# Mutating a Minibinder Against CapA

The target is the capsule biosynthesis protein CapA from Rivihabitans pingtungensis.

Target sequence: MLLDIRQARQRDRADLVIPVMHWGWEHETRASERQKALARRMIDAGAGADAVVGGHPHVTQEIEIYRGKPVIYSLGNFVFDGFDDPLNNTGWLLRLELDKAGVVSSRIVVAKIDREGTPHPAPQAASACWERGQAAPVDCRGR

Starting binder: MRLTSARLDGNVLALTFEPDPDVPDDEVRYTLVDVQPDPDRGRVDITDEAGRTRTVRDGEVTFN

Computed backbone of the complex, before any changes:
């Protein structure tokens, strides 16, 4: 992972680098210590990550702002068949504003997945918005 | 700025931008991008400001 980040900067001359992680335990609503340690190492690297985005648990996990960089530990379910458990039927669309220095802002658009597996906007669900310089995201539902 | 390419190499999404030629030099412009990862399938869908969606998997995708 860290070598891949360096290669993206040096070989491919990427302006921004965002690891997209398959990690964590299914149905765990909190990021594990392994997820947190790895995300922080990827941001701490010399030509490190500008953001980290994860999936696999099939439920959403928290957002951390680490050294001014967003870490979204899990976006939840977005394209799977519907589940009976409401936590498994929530997915986040990640909307980013970007410049050459990194992520300027991030916004979560919440979707609920119906029994047929179709996502529908859920503007009244708890959401998260973050702008560069803020220590933590804020709830921006309905925006 | 305009997103010009995206590359997914393993789990690393790499983005490249160029100045937008239709934007005056003294204006700062941010690129708006919707990012929809599918880590179980090793791909990322990216939607640019023009509303065009590209599926990025092993390799590079160019935005015109």
């Amino acid at each position: 992972m860290l070598l891949d980040i360096r290669q993206a900067r040096q070989r491919d001359r990427a302006d921004l680098v965002i690891p997209v992680m398959h990690w964590g335990w299914e149905h765990e609503t909190r990021a594990s210590e392994r997820q947190k340690a790895l995300a922080r190492r990827m941001i701490d690297a010399g030509a490190g990550a500008d953001a980290v985005v994860g999936g696999h648990p099939h439920v959403t996990q928290e957002i951390e702002i680490y050294r001014g960089k967003p870490v979204i530990y899990s976006l939840g379910n977005f394209v799977f068949d519907g589940f009976d458990d409401p936590l498994n039927n929530t997915g986040w669309l990640l909307r980013l504003e970007l410049d050459k220095a990194g992520v300027v802002s991030s916004r979560i658009v919440v979707a609920k997945i119906d029994r047929e597996g179709t996502p529908h906007p859920a503007p009244q669900a708890a959401s998260a918005c973050w702008e560069r310089g803020q220590a933590a995201p804020v709830d921006c539902r309905g925006r | 700025m305009r997103l010009t390419s995206a590359r997914l190499d393993g789990n690393v999404l790499a983005l490249t931008f160029e100045p937008d030629p239709d934007v005056p030099d003294d204006e700062v412009r941010y690129t708006l991008v919707d990012v929809q990862p599918d880590p179980d399938r090793g791909r990322v869908d990216i939607t640019d400001e023009a509303g065009r969606t590209r599926t990025v998997r092993d390799g590079e995708v160019t935005f015109n």

All structures and binding changes here are computational predictions, and none has been confirmed by measurement.

## Mutant 1: L13->M, T31->A

Each mutant is compared with its parent, the best design so far. Binder L13 packs against target I18, and their backbones hydrogen-bond; binder T31 pairs backbones likewise with target L98. The mutant's predicted grip is looser, so the parent stays. M13 and A31 retain these interactions, leaving the decline unexplained.

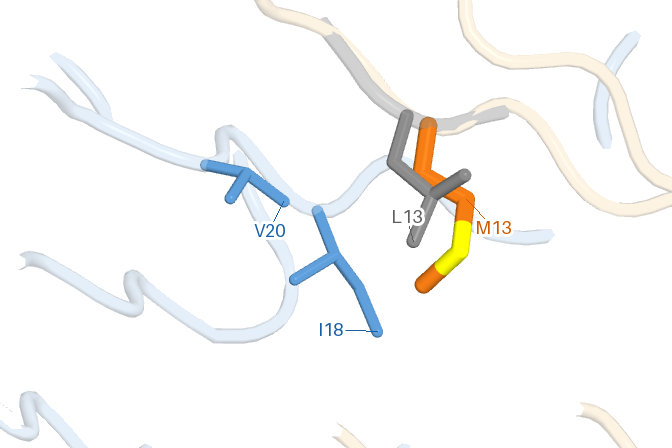
L13->M beside target I18 and V20, with the old side chain gray, the new one orange and target residues blue. Only one of the repeated predictions is pictured each time, with dashes for its possible hydrogen bonds; the text counts only contacts that most of the models share.

## Mutant 2: L13->D, Y30->R, D34->A

Binder L13 rests on target I18, Y30 on target D99 and V104, and D34 forms a salt bridge with target R95. Following these mutations, predicted binding is sharply reduced, and the parent stays. No reliable bound structure emerges. A charge beside nonpolar I18 and a missing salt bridge are both plausible costs.

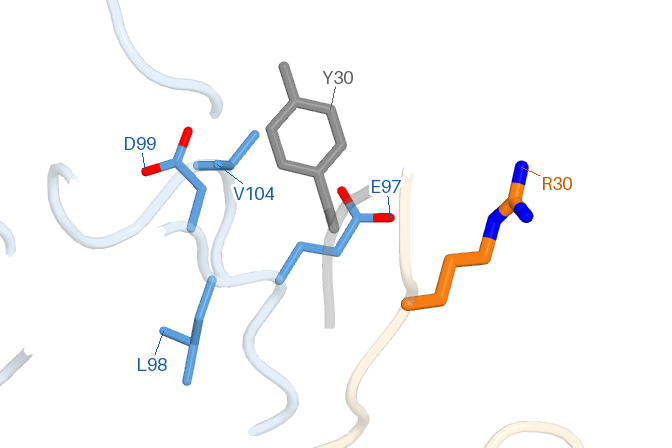
Y30->R near target E97, L98, D99 and V104, with the mutant laid onto the parent's pose.

## Mutant 3: N11->I, A14->M

Binder N11 touches target M1 and bonds to the target's V20 backbone through both main chain and side chain; binder A14 only grazes the target. The model says the mutations weaken the interface, so they are dropped. Binder M14 now reaches target A8, D12 and A14, while I11 adds target M21 but loses the side-chain bond. Binder V12 also leaves target D4, so the added contacts may come at the expense of fit.

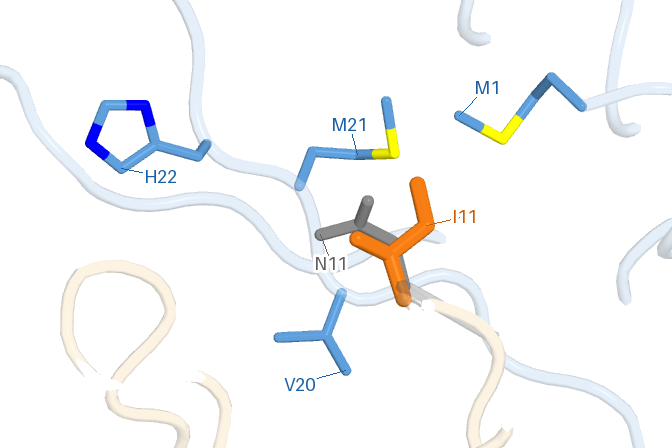
N11->I among target M1, V20, M21 and H22.

## Mutant 4: L13->E, V33->H

Binder L13 packs on target I18, while V33 pairs with target L96 and packs on L98. The modelled grip is far looser, and the parent stays. The binder docks differently: E13 pairs with target V20, and H33 merely brushes target L75 and F78. Polar side chains probably suit the original hydrophobic sites poorly.

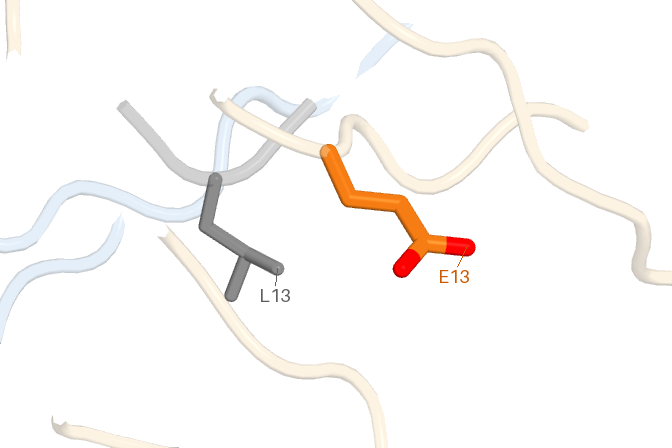
L13->E, with the parent laid onto the new pose and no target residue near enough to draw.

## Mutant 5: L15->K, T16->E, F17->R

Binder L15 pairs with target D15 and L16, T16 makes little contact, and F17 lies against target D15, L16 and L98. Following the mutations, computed binding falls steeply, so they are discarded. The model cannot place the binder with confidence. Charging this whole stretch likely spoils its fit against the target's leucines.

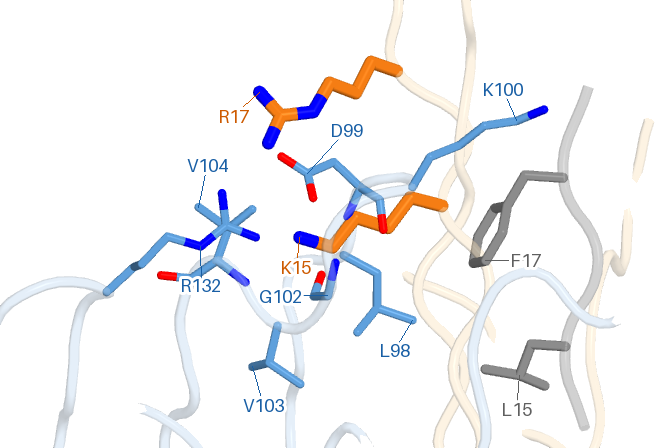
L15->K and F17->R near target L98, D99 and K100, with the mutant laid onto the parent's pose.

## Mutant 6: V33->A, Q36->D

Binder V33 contacts target L96 and L98, and Q36 contacts target F78 and L93. The model says the interface weakens, and the parent stays. Both new residues hardly touch the target; binder T31 loses its backbone bond and D34 its salt bridge. The strand appears to slip, though neither mutation can be blamed alone.

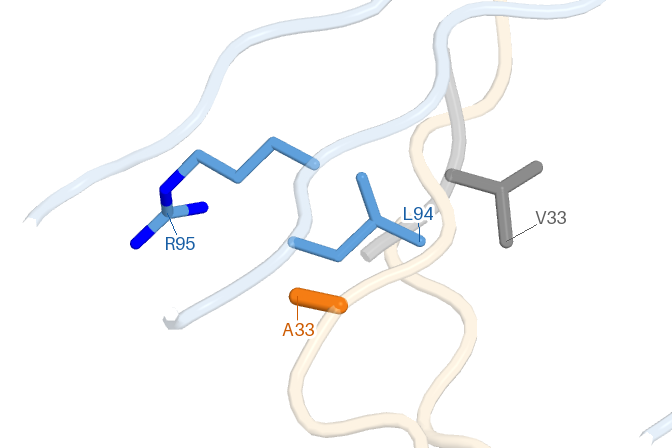
V33->A near target L94 and R95, with the parent laid onto the new pose.

## Mutant 7: N11->K, L13->I

Binder N11 contacts target M1 and V20, and L13 contacts target I18. The predicted grip is about as tight as before, so the parent is kept. K11 holds the backbone bond to target V20 without the side-chain bond, while I13 packs on both target I18 and V20. Isoleucine plausibly serves because it preserves leucine's size and hydrophobicity.

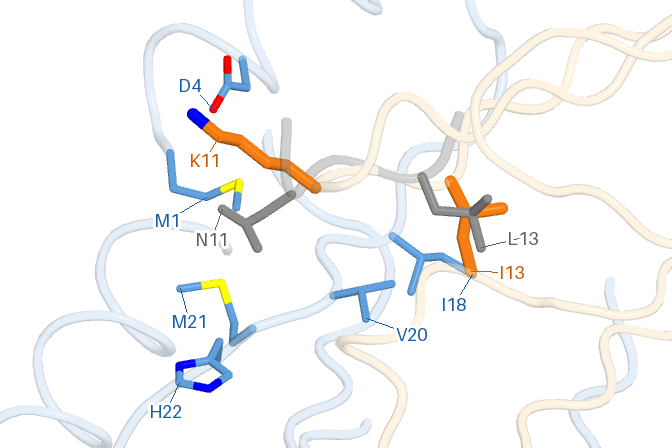
N11->K and L13->I beside target M1, I18 and V20.

## Mutant 8: F17->S, Y30->F, D40->S

Binder F17 covers target D15, L16 and L98, Y30 touches target D99 and V104, and D40 hydrogen-bonds to target H22. Following these mutations, predicted binding is reduced, and the parent stays. S17 gains a bond to target D15 but gives up the packing, F30 shifts to target L98, and S40 has no lasting contact. Binder T31 and V33 also lose their backbone bonds, suggesting that the aromatic bulk at 17 may help seat the neighboring strand.

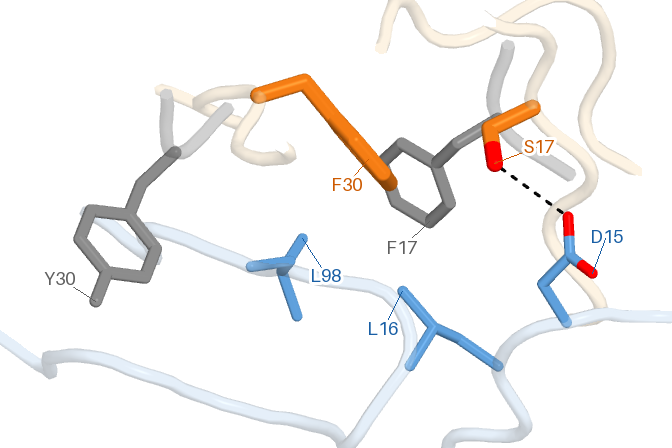
Y30->F and F17->S near target D15, L16 and L98, with the parent laid onto the new pose.

## Mutant 9: R7->Y, V33->I

Binder R7 forms a salt bridge with target D12, and V33 contacts target L96 and L98. The model says the interface is about as strong as before, so the parent remains. Y7 packs against target D12, and I33 reproduces the valine's contacts. This salt bridge therefore seems replaceable.

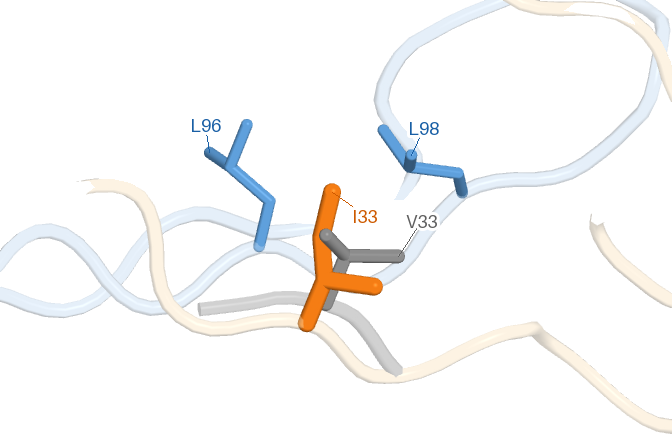
V33->I beside target L96 and L98.

## Mutant 10: L13->A, D34->A

Binder L13 packs on target I18; D34 touches target L93 and is ion-paired with R95. The computed grip is much looser, and the parent stays. No dependable complex is found. Truncation removes both hydrophobic packing and charge pairing, and their costs cannot be separated.

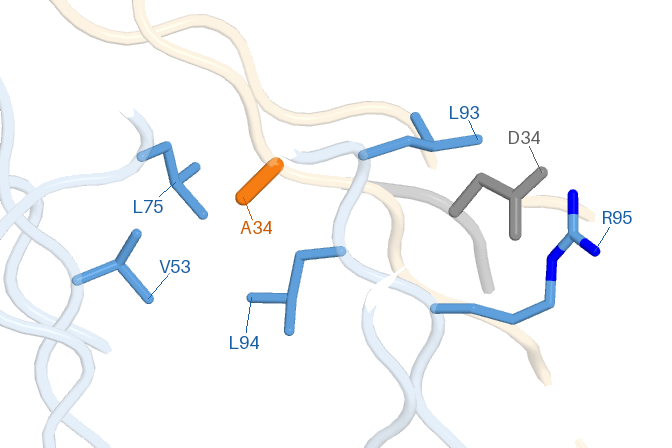
D34->A near target L93, L94 and R95, with the mutant laid onto the parent's pose.

## Mutant 11: L13->V, L15->I

Binder L13 pairs with and packs on target I18, while L15 pairs with target D15 and L16. Following the mutations, modelled binding is reduced, so they are dropped. The backbone pairing survives, but V13 no longer packs on target I18, and binder N11 loses its side-chain bond to target V20. Valine may be too short here.

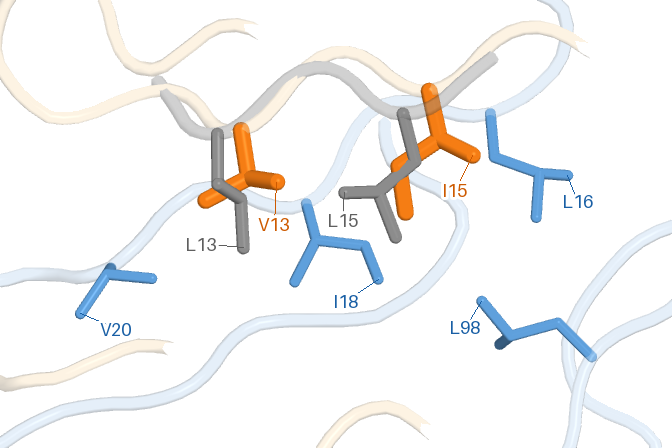
L15->I and L13->V beside target L16, I18, V20 and L98.

## Mutant 12: L13->P, L32->Q, R41->M

Binder L13 bonds to the target's I18 backbone, L32 rests on target R95, and R41 grazes target V79. The model says the interface weakens greatly, and the parent stays. No trustworthy binding mode appears. Proline lacks the amide hydrogen used in strand pairing, making it the likeliest cause.

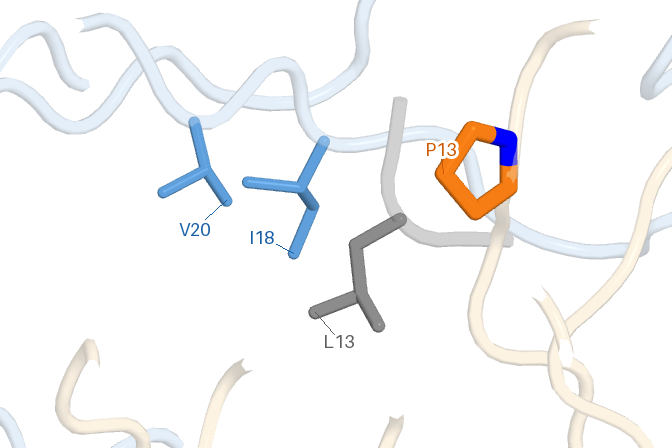
L13->P near target I18 and V20, with the mutant laid onto the parent's pose.

## Mutant 13: F17->W, Q36->A

Binder F17 packs on target D15, L16 and L98, and Q36 on target F78 and L93. The predicted grip is tighter, and this mutant becomes the parent. W17 keeps the phenylalanine's contacts and extends to target D99 and K100, while A36 retains only target F78. The larger ring probably covers more surface, although the alanine may also contribute.

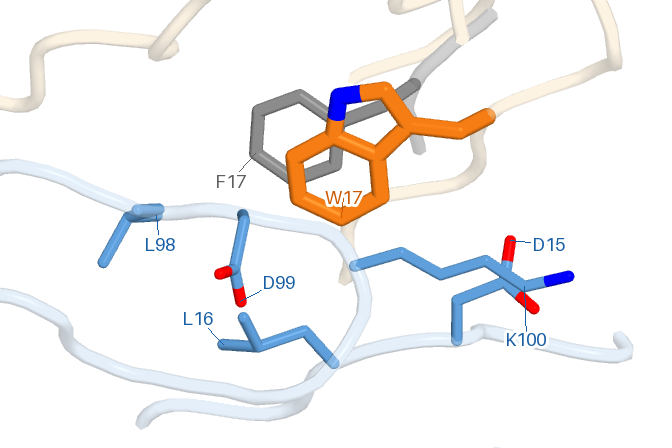
F17->W against target D15, L16, L98, D99 and K100.

## Mutant 14: L15->T, T31->V

In the new parent, binder L15 packs on target L16 besides pairing with the backbone, and T31 pairs with target L98. Following these mutations, predicted binding is greatly reduced, so the parent stays. T15 trades its packing for a hydrogen bond to the target's L16 backbone, V31 loses its pairing, and binder W17 leaves target L16. A small polar residue at 15 may unsettle this hydrophobic cluster.

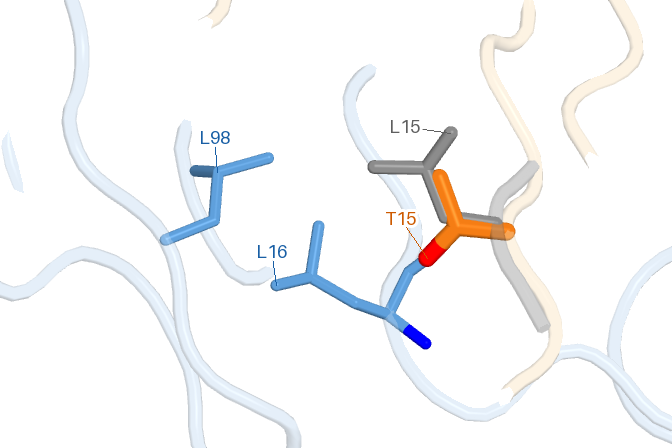
L15->T beside target L16 and L98.

## Mutant 15: T31->V, L32->R, V33->A

Binder T31 pairs with target L98, L32 now rests on target E97, and V33 pairs with target L96 while packing on L98. The model says the interface strengthens, and this mutant becomes the parent. V31 keeps its backbone bond and packs on target L98, whereas A33 keeps only its backbone bond. R32 lies against target R95 despite their like charges. Valine at 31 may take over the packing surrendered at 33. T31->V and V33->A each appeared in a mutant predicted to be weaker, so their effects seem to depend on context.

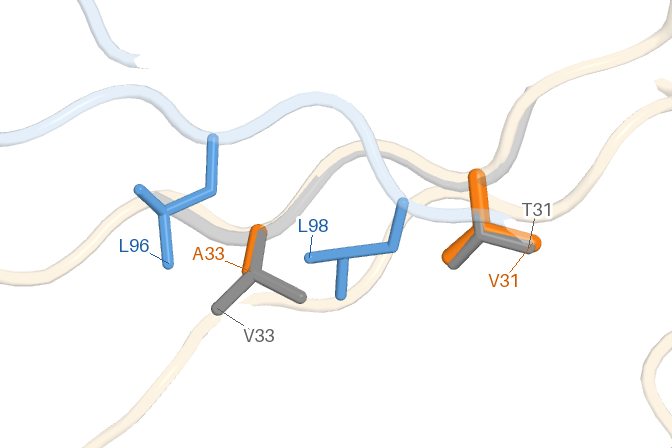
V33->A and T31->V beside target L96 and L98.

## Mutant 16: D9->E, P37->I

Binder D9 forms a salt bridge with target R11, close to target D12, and P37 packs on target L75, G76 and F78. The modelled grip is essentially unchanged, so the parent stays. E9 keeps the bridge, and I37 touches target G55 and L75 and bonds to the F78 backbone. Binder W17 loses target L98 and P39 loses target V79, perhaps offsetting the new bond.

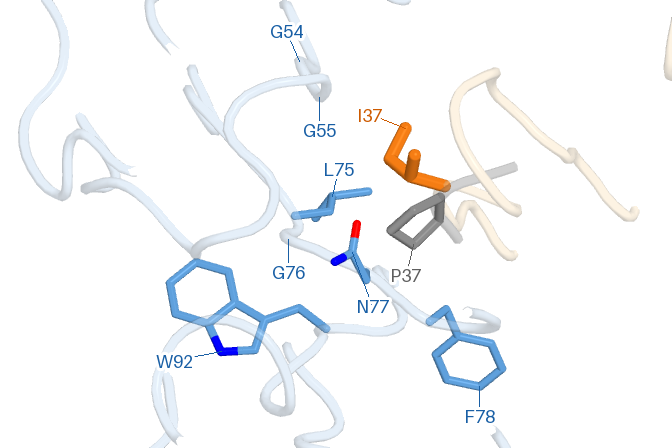
P37->I among target G55, L75, G76 and F78.

## Mutant 17: D9->E, V12->I, P37->I

Binder D9 and P37 start with the same partners, and V12 packs on target M1 and D4. Following the mutations, predicted binding is about the same, and the parent remains. I12 adds target P19 and I37 touches target G55 and L75, but E9 has no persistent contact. The bridge to target R11 thus appears dispensable.

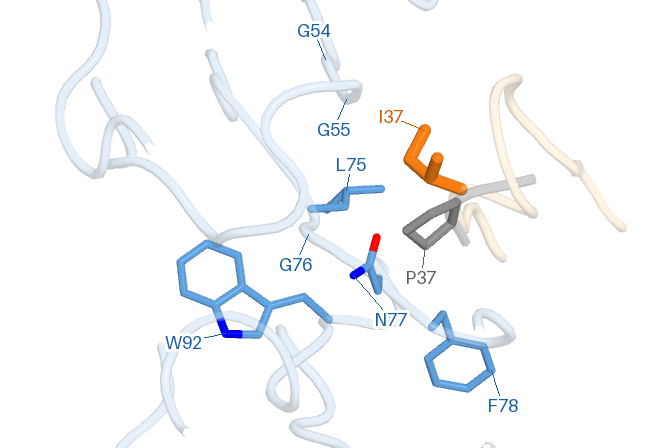
P37->I with target G55, L75 and F78 nearby.

## Mutant 18: N11->R, V12->T, A33->V

Binder N11 pairs with target V20, V12 touches target M1 and D4, and A33 pairs with target L96. The model says the interface weakens severely, so the parent stays. The binder's placement becomes uncertain. Threonine adds polarity at a packing site, and the restored valine might crowd binder V31, but the cause is unresolved.

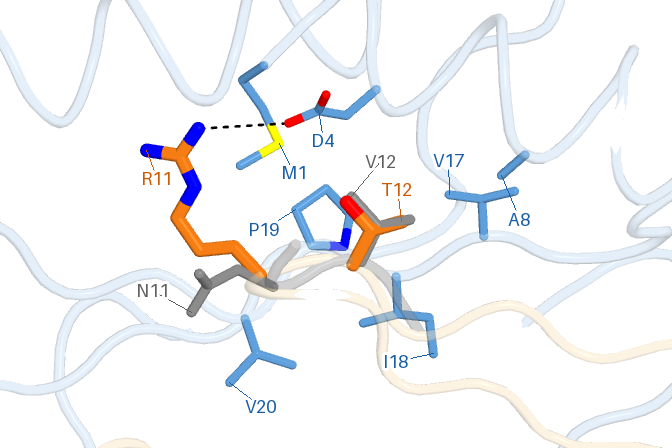
V12->T and N11->R near target M1, D4, P19 and V20.

## Mutant 19: M1->F, L13->W, V35->P

Binder M1 touches target K100, L13 packs on target I18, and V35 packs on target L75 and L94 while pairing with L94. The predicted grip is far looser, and the parent stays. No convincing complex forms in the model. Tryptophan may overfill the site at 13, and proline probably interrupts strand pairing at 35.

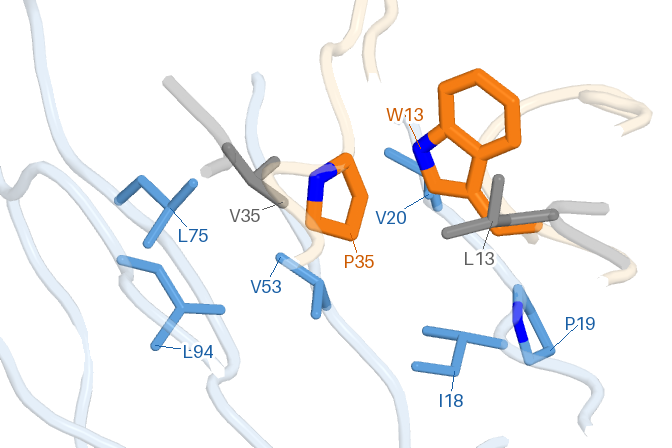
V35->P and L13->W near target I18, V20, L75 and L94, with the mutant laid onto the parent's pose.

## What the predictions favor

Mutant 15 is the best design overall, carrying F17->W, T31->V, L32->R, V33->A and Q36->A. It is predicted to bind far better than the starting binder, and its interface is modelled with confidence.

Final binder: MRLTSARLDGNVLALTWEPDPDVPDDEVRYVRADVAPDPDRGRVDITDEAGRTRTVRDGEVTFN

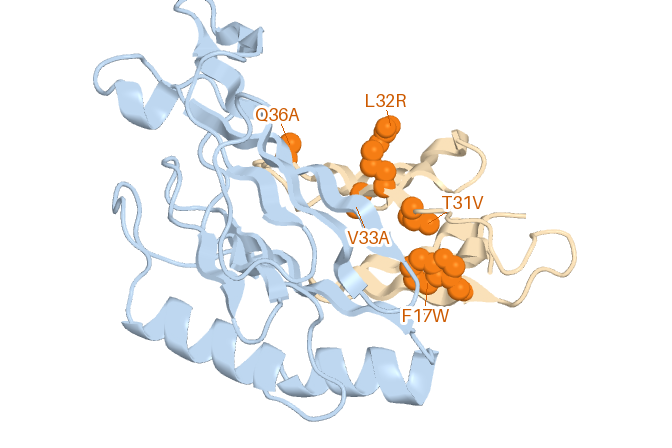
The final complex, with the target pale blue, the binder pale orange and the mutated side chains as orange spheres.

The predictions favor a binder that pairs backbones with two target strands. Binder positions 11, 13 and 15 run along target V20 to D15, and positions 31, 33 and 35 run along target L98 to L94.

On these strands, the favored side chains are hydrophobic and closely sized: leucine or isoleucine at 13 against target I18, leucine at 15 against target L16, and a large aromatic at 17, preferably tryptophan, over target L16 and L98 to K100. Valine at 31 with alanine at 33 suits target L98, and valine at 35 meets target L75 and L94. Binder D34 is worth keeping opposite target R95, although it was never changed alone. The salt bridges at binder 7 and 9 and the proline at 37 appear more negotiable.

The predictions disfavor proline in the paired strands, charged or small polar residues at 13, 15 and 17, and much smaller or larger residues at 13. Because every mutant combines mutations, these preferences remain inferences.